# Designing a minibinder for ribonuclease VapC

How can a small protein cover a hydrophobic patch while accommodating the charged side chains around it? That is the problem posed by this largely helical site on ribonuclease VapC from Methanoplanus. All structures and binding outcomes here are computed predictions, not laboratory measurements.

Target sequence: MIIFDTTFLVDLMRSYNNSGYKRAISYLREVTDSDETFATTFANVFELYKGAHKSDNPHRSIEKIDYILKLIPVLEFNRDYYDSYGKISAALEKKGTPIGKFDELIAAIAIYHNAGVVTNNTRDFSRVPGIEVINH

Starting binder: HRYPLTDDNLREIGEAVAIVTRAFIMMVRRAIGNEDEDDPLELTGDRQSDLRFLVRLAIRNAVDKFNAEAAARAAQ

Predicted structure:
Amino acid sequence: MIIFDTTFLVDLMRSYNNSGYKRAISYLREVTDSDETFATTFANVFELYKGAHKSDNPHRSIEKIDYILKLIPVLEFNRDYYDSYGKISAALEKKGTPIGKFDELIAAIAIYHNAGVVTNNTRDFSRVPGIEVINH
Amino acid sequence: HRYPLTDDNLREIGEAVAIVTRAFIMMVRRAIGNEDEDDPLELTGDRQSDLRFLVRLAIRNAVDKFNAEAAARAAQ
């Protein structure tokens, strides 16, 4: 299973001529043509909506988000994520290597599903024990 | 398509079609001018290939959601 982080989803929302878009759509084709399942998480959707309300045109940005969410399934909240989050957040705090709270939650979901995370934030995600991180 | 056509099943099929249709329309609008410029629609080469892929993926995801919802109802 592949989990797409917010940085990948943002690249899919770029203009057709953007190099980040071209890499993102090429990778999405590759995963779609493989036996791998893919999704994003509800935590990533929260980050996308925050980004939309920071933009010059929130309404247009939300339209782009709605389009992307028709392409990529969303892993919704699951009570089984509580224990995974607790383990990961506590381990990072004990090591003195904190990451952002949404990144901890995304990592916890990824570990629970035995999924790799596709992200440009490789430095922070690589701090999570046992996680597979894929740069895009 | 040979499956039971109850009023609820017809409504669910109609909702799935509406989702796919909206996704396609939004993809065409994105290709035409949602990129902050008044670009003409050019369905050639890689742009056409990308649009075909994205439409197929949107349809697949909509169908998967429809089937998952139908399975959840059948398990009630």

The binder's first helix lies against target Tyr67 and Lys70, while its second covers Ile25, Leu28, Phe38 and Leu71. Each variant is made from, and compared with, the best design so far, called the working design.

## 1. Leu57Tyr

Binder Leu57, in the second helix, nestles against target Leu28, Phe38 and Leu71. What happens with tyrosine there?

The variant is expected to be a far weaker binder. It has no reliable predicted placement, possibly because a bulky ring with a hydroxyl fits this hydrophobic patch poorly.

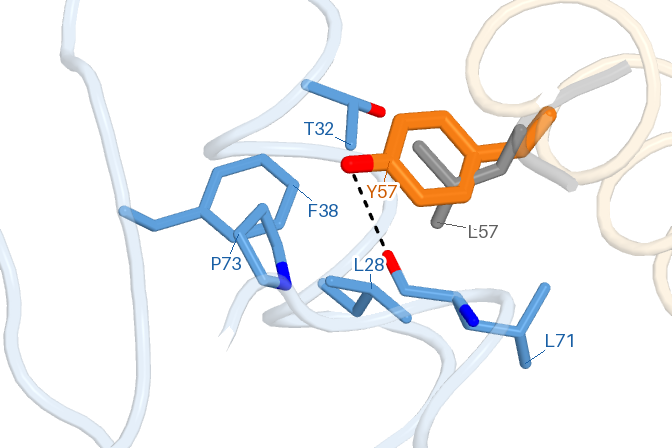
Leu57Tyr, with the old side chain gray, the new one orange, and target residues including Leu28, Phe38 and Leu71 blue. Here and below, any dashes link polar atoms that lie close in one sampled model; the discussion ignores those that don't recur across predictions.

## 2. Arg30Ile

In the first helix, binder Arg30 hydrogen-bonds to the backbone of target Leu12 and touches Tyr67. How does isoleucine compare?

The prediction is about level, so arginine stays. Ile30 rests against target Lys64, which may offset the lost contacts.

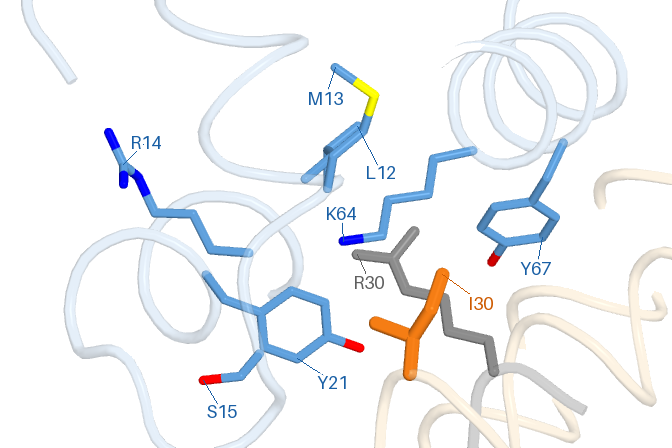
Arg30Ile near target Leu12, Lys64 and Tyr67.

## 3. Leu57Phe

Can phenylalanine, a ring with no hydroxyl, replace binder Leu57 against target Leu28, Phe38 and Leu71?

The calculation strongly disfavors it and finds no dependable pose. Since both rings fare badly, size or shape is a likelier cause than polarity.

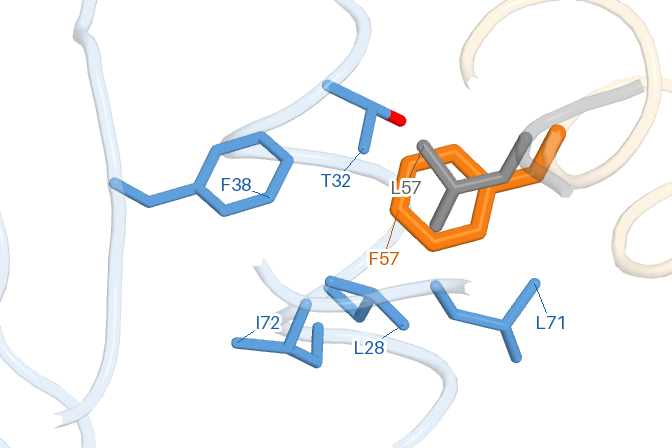
Leu57Phe beside target Leu28, Phe38 and Leu71.

## 4. Glu35Met

Binder loop residue Glu35 only grazes target Ser15 and Tyr16. What does methionine do here?

Predicted binding hardly changes, and the edit is not kept. Met35 leans on target Ser15, which probably offers little hydrophobic surface.

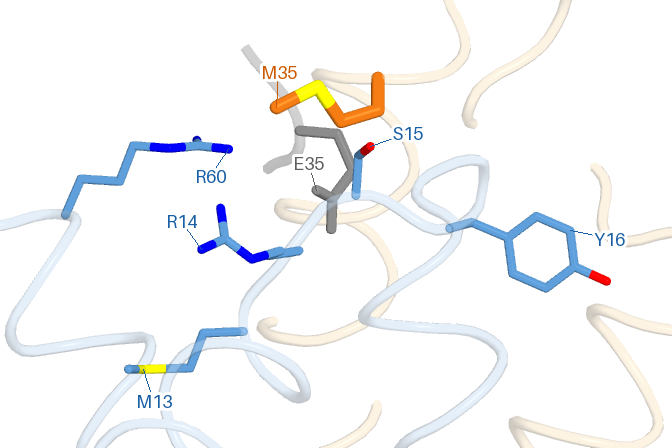
Glu35Met near target Ser15 and Tyr16.

## 5. Phe53Trp

Binder Phe53, in the second helix, lies across target Ile25, Leu28, Arg29 and Thr32. Does tryptophan suit that surface?

It comes out behind in the prediction. Its placement is uncertain, and the double ring may be too large for the space.

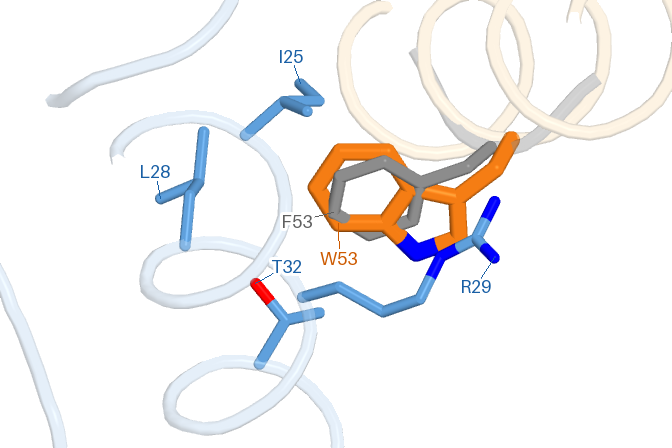
Phe53Trp with target Ile25, Leu28, Arg29 and Thr32.

## 6. Arg47Tyr

Early in the second helix, binder Arg47 contacts target Tyr16 and hydrogen-bonds to it through its own backbone. How does tyrosine fare?

By the model, this variant is far less likely to bind. No trustworthy pose emerges, so contacts cannot explain why.

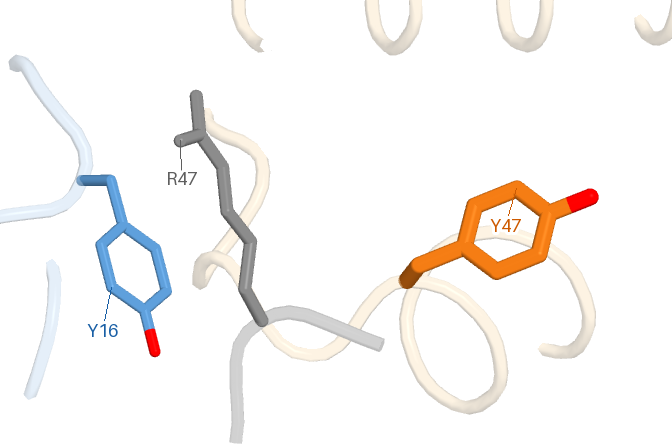
Arg47Tyr laid onto the earlier design's pose, beside target Tyr16.

## 7. Asn61His

Binder Asn61, in the second helix, hydrogen-bonds to the backbone of target Lys70 and touches Pro73. Can histidine take over?

The variant is disfavored by the calculation, with no settled pose. Histidine can also donate a hydrogen bond, but perhaps not with the compact amide's geometry.

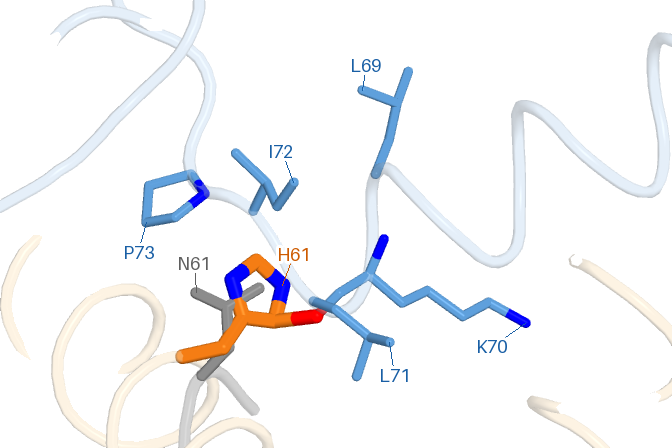
Asn61His near target Lys70, Leu71 and Pro73.

## 8. Leu57Met

What if flexible methionine replaces binder Leu57 among target Leu28, Phe38 and Leu71?

A weaker binder is expected, though the drop is smaller than with the rings. Met57 keeps target Leu28 and Phe38 but loses Leu71, suggesting that leucine's branched shape matters.

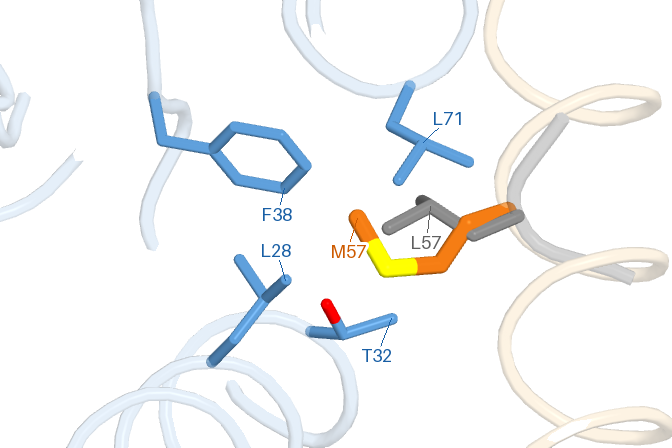
Leu57Met with target Leu28, Phe38 and Leu71.

## 9. Glu35Gln and Asp46Trp

Binder Glu35 brushes target Ser15 and Tyr16, and second-helix Asp46 also skims that tyrosine. What follows when they become glutamine and tryptophan?

The pair falls behind in the prediction. The complex cannot be placed reliably, and neither edit can be blamed alone.

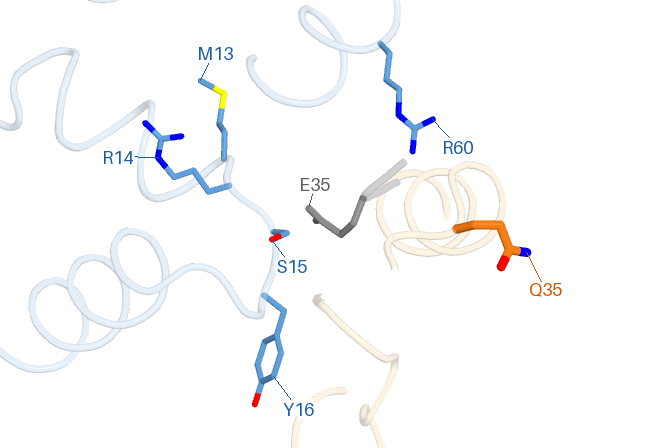
Glu35Gln laid onto the earlier design's pose, near target Ser15 and Tyr16.

## 10. Arg47Glu and Ala58Glu

In the binder's second helix, Arg47 meets target Tyr16, while Ala58 just reaches target Lys70 and Leu71. How do two glutamates compare?

The model makes binding less likely and gives no clear pose. Charge beside hydrophobic target Leu71 could be costly, but the two effects cannot be separated.

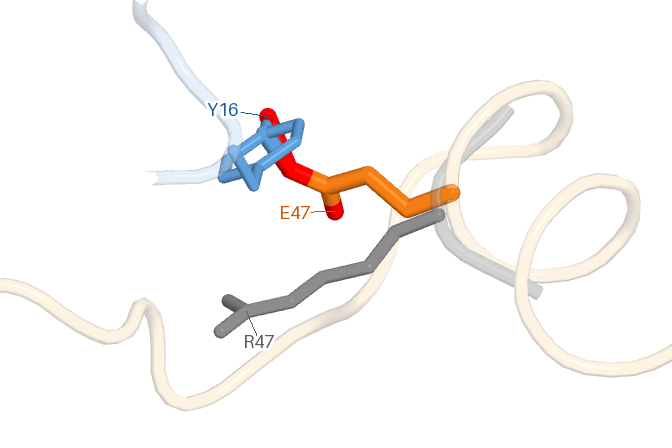
Arg47Glu beside target Tyr16.

## 11. Asn34Glu and Asp50Glu

Binder loop residue Asn34 grazes target Arg60 and Lys64. Binder Asp50, in the second helix, touches target Ile25 and forms a salt bridge with Arg29. What if both become glutamate?

The calculation has no real preference, and neither edit is kept. Glu34 finds no lasting partner, while Glu50 trades the salt bridge for contact with target Tyr16 and a hydrogen bond to Tyr21. The pose shifts and binder Arg47 loses its hydrogen bond, so gains and losses may cancel.

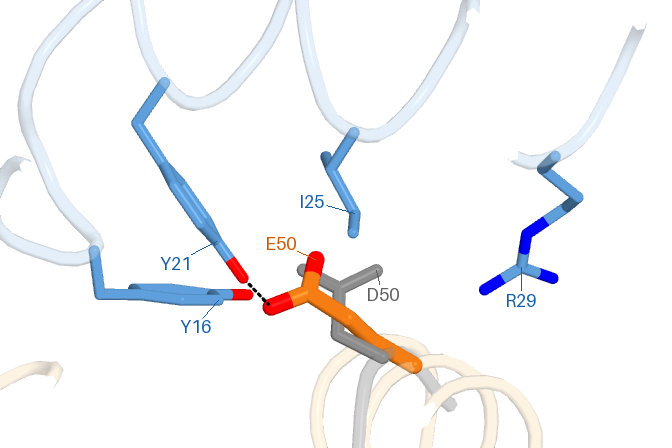
Asp50Glu with target Tyr16, Tyr21, Ile25 and Arg29.

## 12. Asn34Leu

Does leucine make a difference at binder Asn34, on the fringe of target Arg60 and Lys64?

Expected binding is much the same, so asparagine stays. The binder shifts, bringing its Phe24 and Met27 against target Lys70, but Leu34 makes no consistent contact, suggesting a peripheral position.

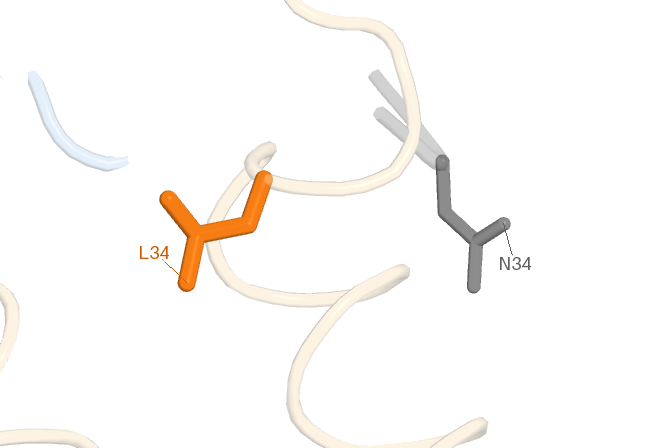
Asn34Leu with the old binder laid onto the new pose and no target residue close enough to draw.

## 13. Ser49Asp

Binder Ser49, in the second helix, hydrogen-bonds to target Arg29 through both backbone and side chain. What does a negative charge do here?

The variant comes out about even in the prediction and is set aside. Asp49 keeps only the backbone bond and forms no salt bridge. As the pose shifts, binder Met27 exchanges target Tyr67 for Lys70.

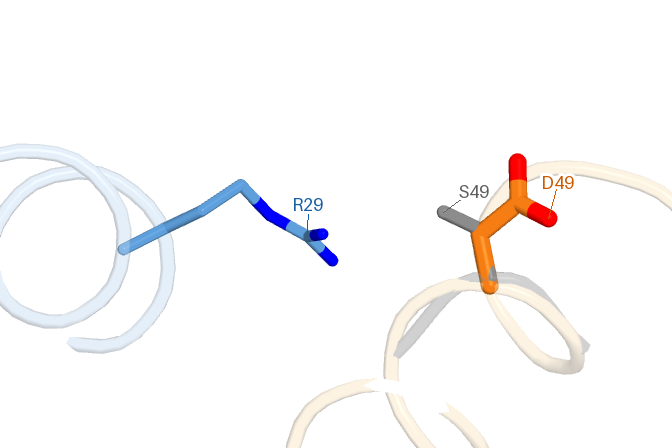
Ser49Asp beside target Arg29.

## 14. Asp46Phe

Binder Asp46 makes only glancing contact with target Tyr16. How does phenylalanine fare?

The variant is expected to be a far stronger binder and becomes the working design. Phe46 lies against target Tyr16, and the pose shifts so that binder Ala16 meets target Lys70 and binder Ile19 meets target Asp66 and Tyr67. The gain may reflect this broader seating as well as the ring itself. Not every ring need work, since tryptophan here lost ground when paired with Glu35Gln.

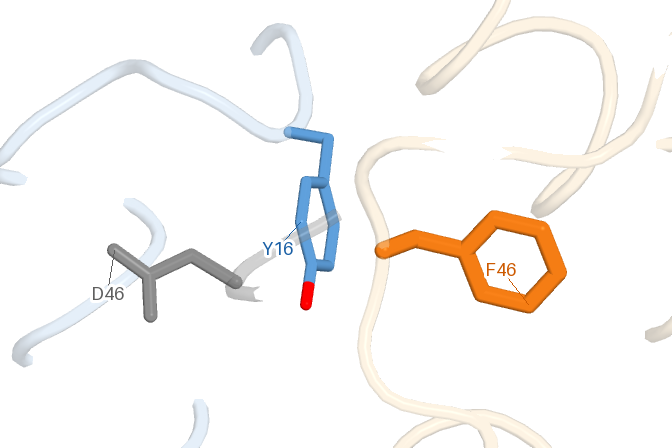
Asp46Phe beside target Tyr16, with the old binder laid onto the new pose.

## 15. Arg22Ile and Ala23Leu

In the binder's first helix, Arg22 now forms a salt bridge with target Glu63, and Ala23 touches target Tyr67. Do isoleucine and leucine suit these places?

The calculation heavily disfavors the pair and yields no reliable pose. The lost charge pair, crowding at target Tyr67, or both could be responsible.

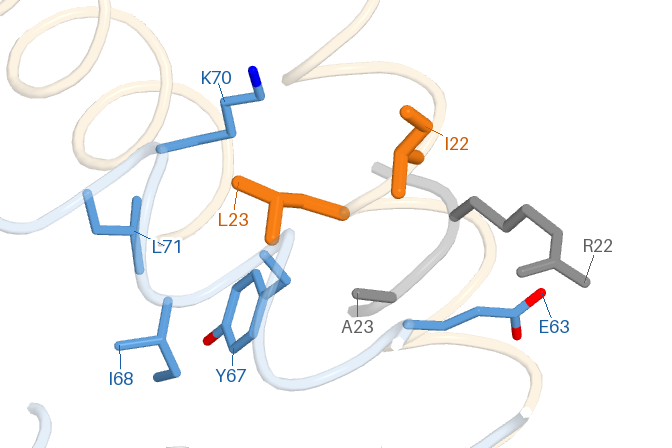
Arg22Ile and Ala23Leu laid onto the earlier design's pose, near target Glu63 and Tyr67.

## 16. Asn61Ile

Binder Asn61 now simply rests on target Pro73. Is hydrophobic isoleucine a match?

The model rates binding far less likely and leaves the placement unresolved. Together with the histidine result, this suggests that a small polar amide fits best beside the target backbone.

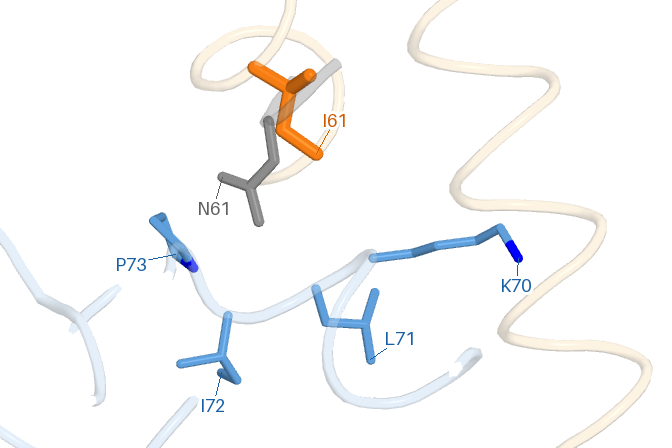
Asn61Ile near target Lys70, Leu71 and Pro73.

## 17. Ala23Ser

Binder Ala23 sits against target Tyr67. What does serine's added hydroxyl change?

The prediction barely moves, and alanine stays. Ser23 keeps the same contact, probably because it is nearly as small.

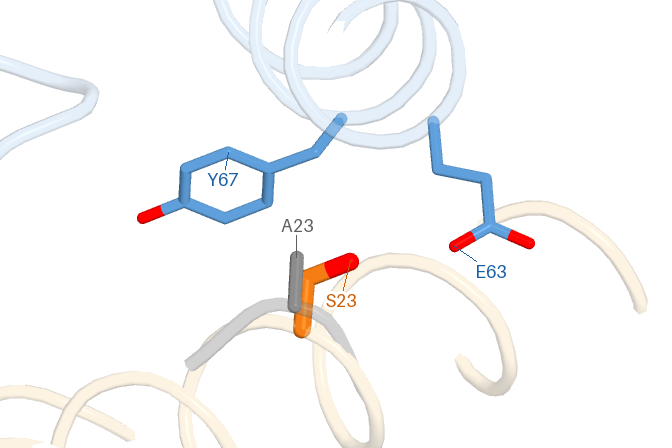
Ala23Ser with target Glu63 and Tyr67.

## 18. Arg30Glu

Binder Arg30 now touches target Ser15 and lies near the positive charges of target Arg60 and Lys64. What happens when its charge is reversed?

The variant is favored by the calculation and becomes the working design. Glu30 forms salt bridges with both positive residues, plausibly turning repulsion into attraction. Binder Met26 also gains contact with target Arg60, Glu63 and Lys64, while binder Val20 leaves target Leu71.

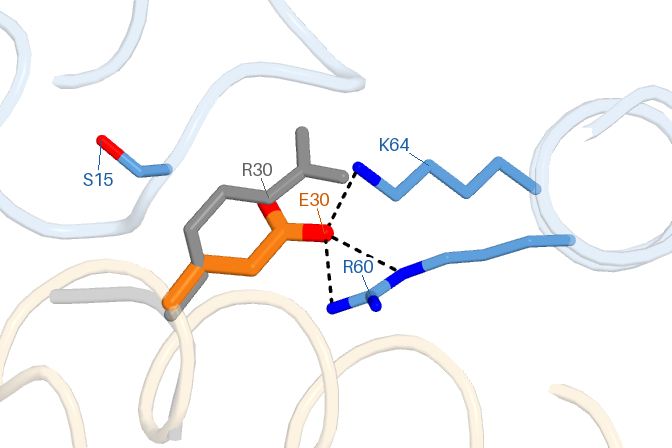
Arg30Glu with target Ser15, Arg60 and Lys64.

## 19. Asp39Ala and Arg47Gln

Binder loop residue Asp39 has no regular target partner, while binder Arg47 retains its packing and backbone hydrogen bond with target Tyr16. How do alanine and glutamine compare?

The pair comes out ahead in the prediction, and both edits are kept. Ala39 still has no partner, and Gln47 touches target Tyr16 without the hydrogen bond. These contacts do not explain the gain, and neither edit can take sole credit.

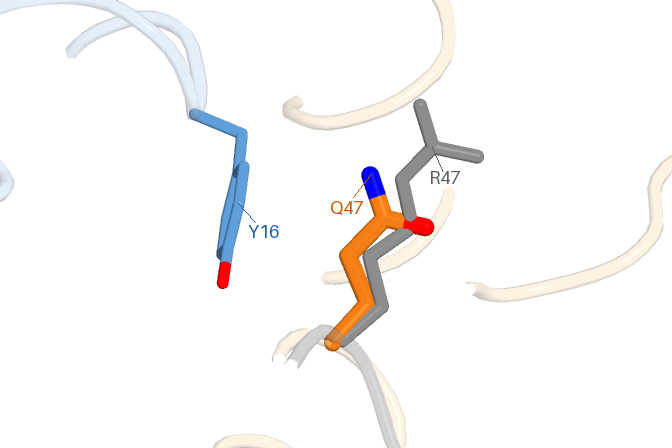
Arg47Gln beside target Tyr16.

## What this target wants from a binder

The best design carries Arg30Glu, Asp39Ala, Asp46Phe and Arg47Gln. It is expected to be a far stronger binder than the start, and its interface is modelled with confidence.

Final binder: HRYPLTDDNLREIGEAVAIVTRAFIMMVREAIGNEDEDAPLELTGFQQSDLRFLVRLAIRNAVDKFNAEAAARAAQ

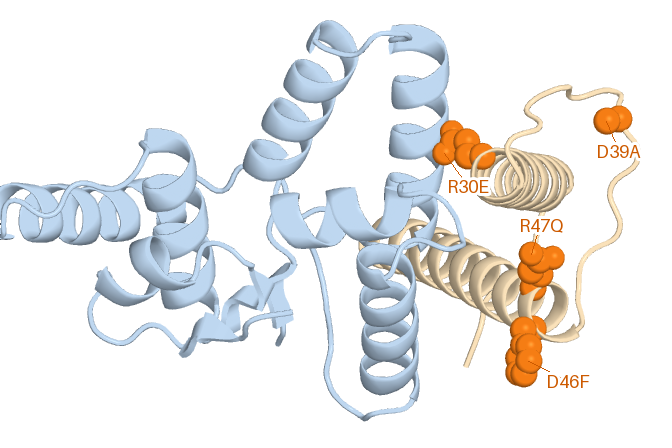
The final complex, with the target pale blue, the binder pale orange and side chains changed from the start as orange spheres.

The predictions favor a closely fitted hydrophobic center, with binder Phe53, Leu54 and Leu57 covering target Ile25, Leu28, Phe38 and Leu71. Nearby, they favor asparagine at binder position 61 and accept alanine or serine at 23, facing target Tyr67.

Around this center, the favored design pairs opposite charges: binder Glu30 with target Arg60 and Lys64, binder Arg22 with target Glu63, and binder Asp50 with target Arg29. Several binder residues, including Phe24, Met27 and Gln47, surround target Tyr16. Phenylalanine at binder position 46 brings the largest predicted gain but is not among the final contacts, so its role may be indirect.

The predictions argue against rings or methionine at binder position 57, tryptophan at 53, tyrosine at 47, histidine or isoleucine at 61, and large hydrophobic residues at 22 and 23 together.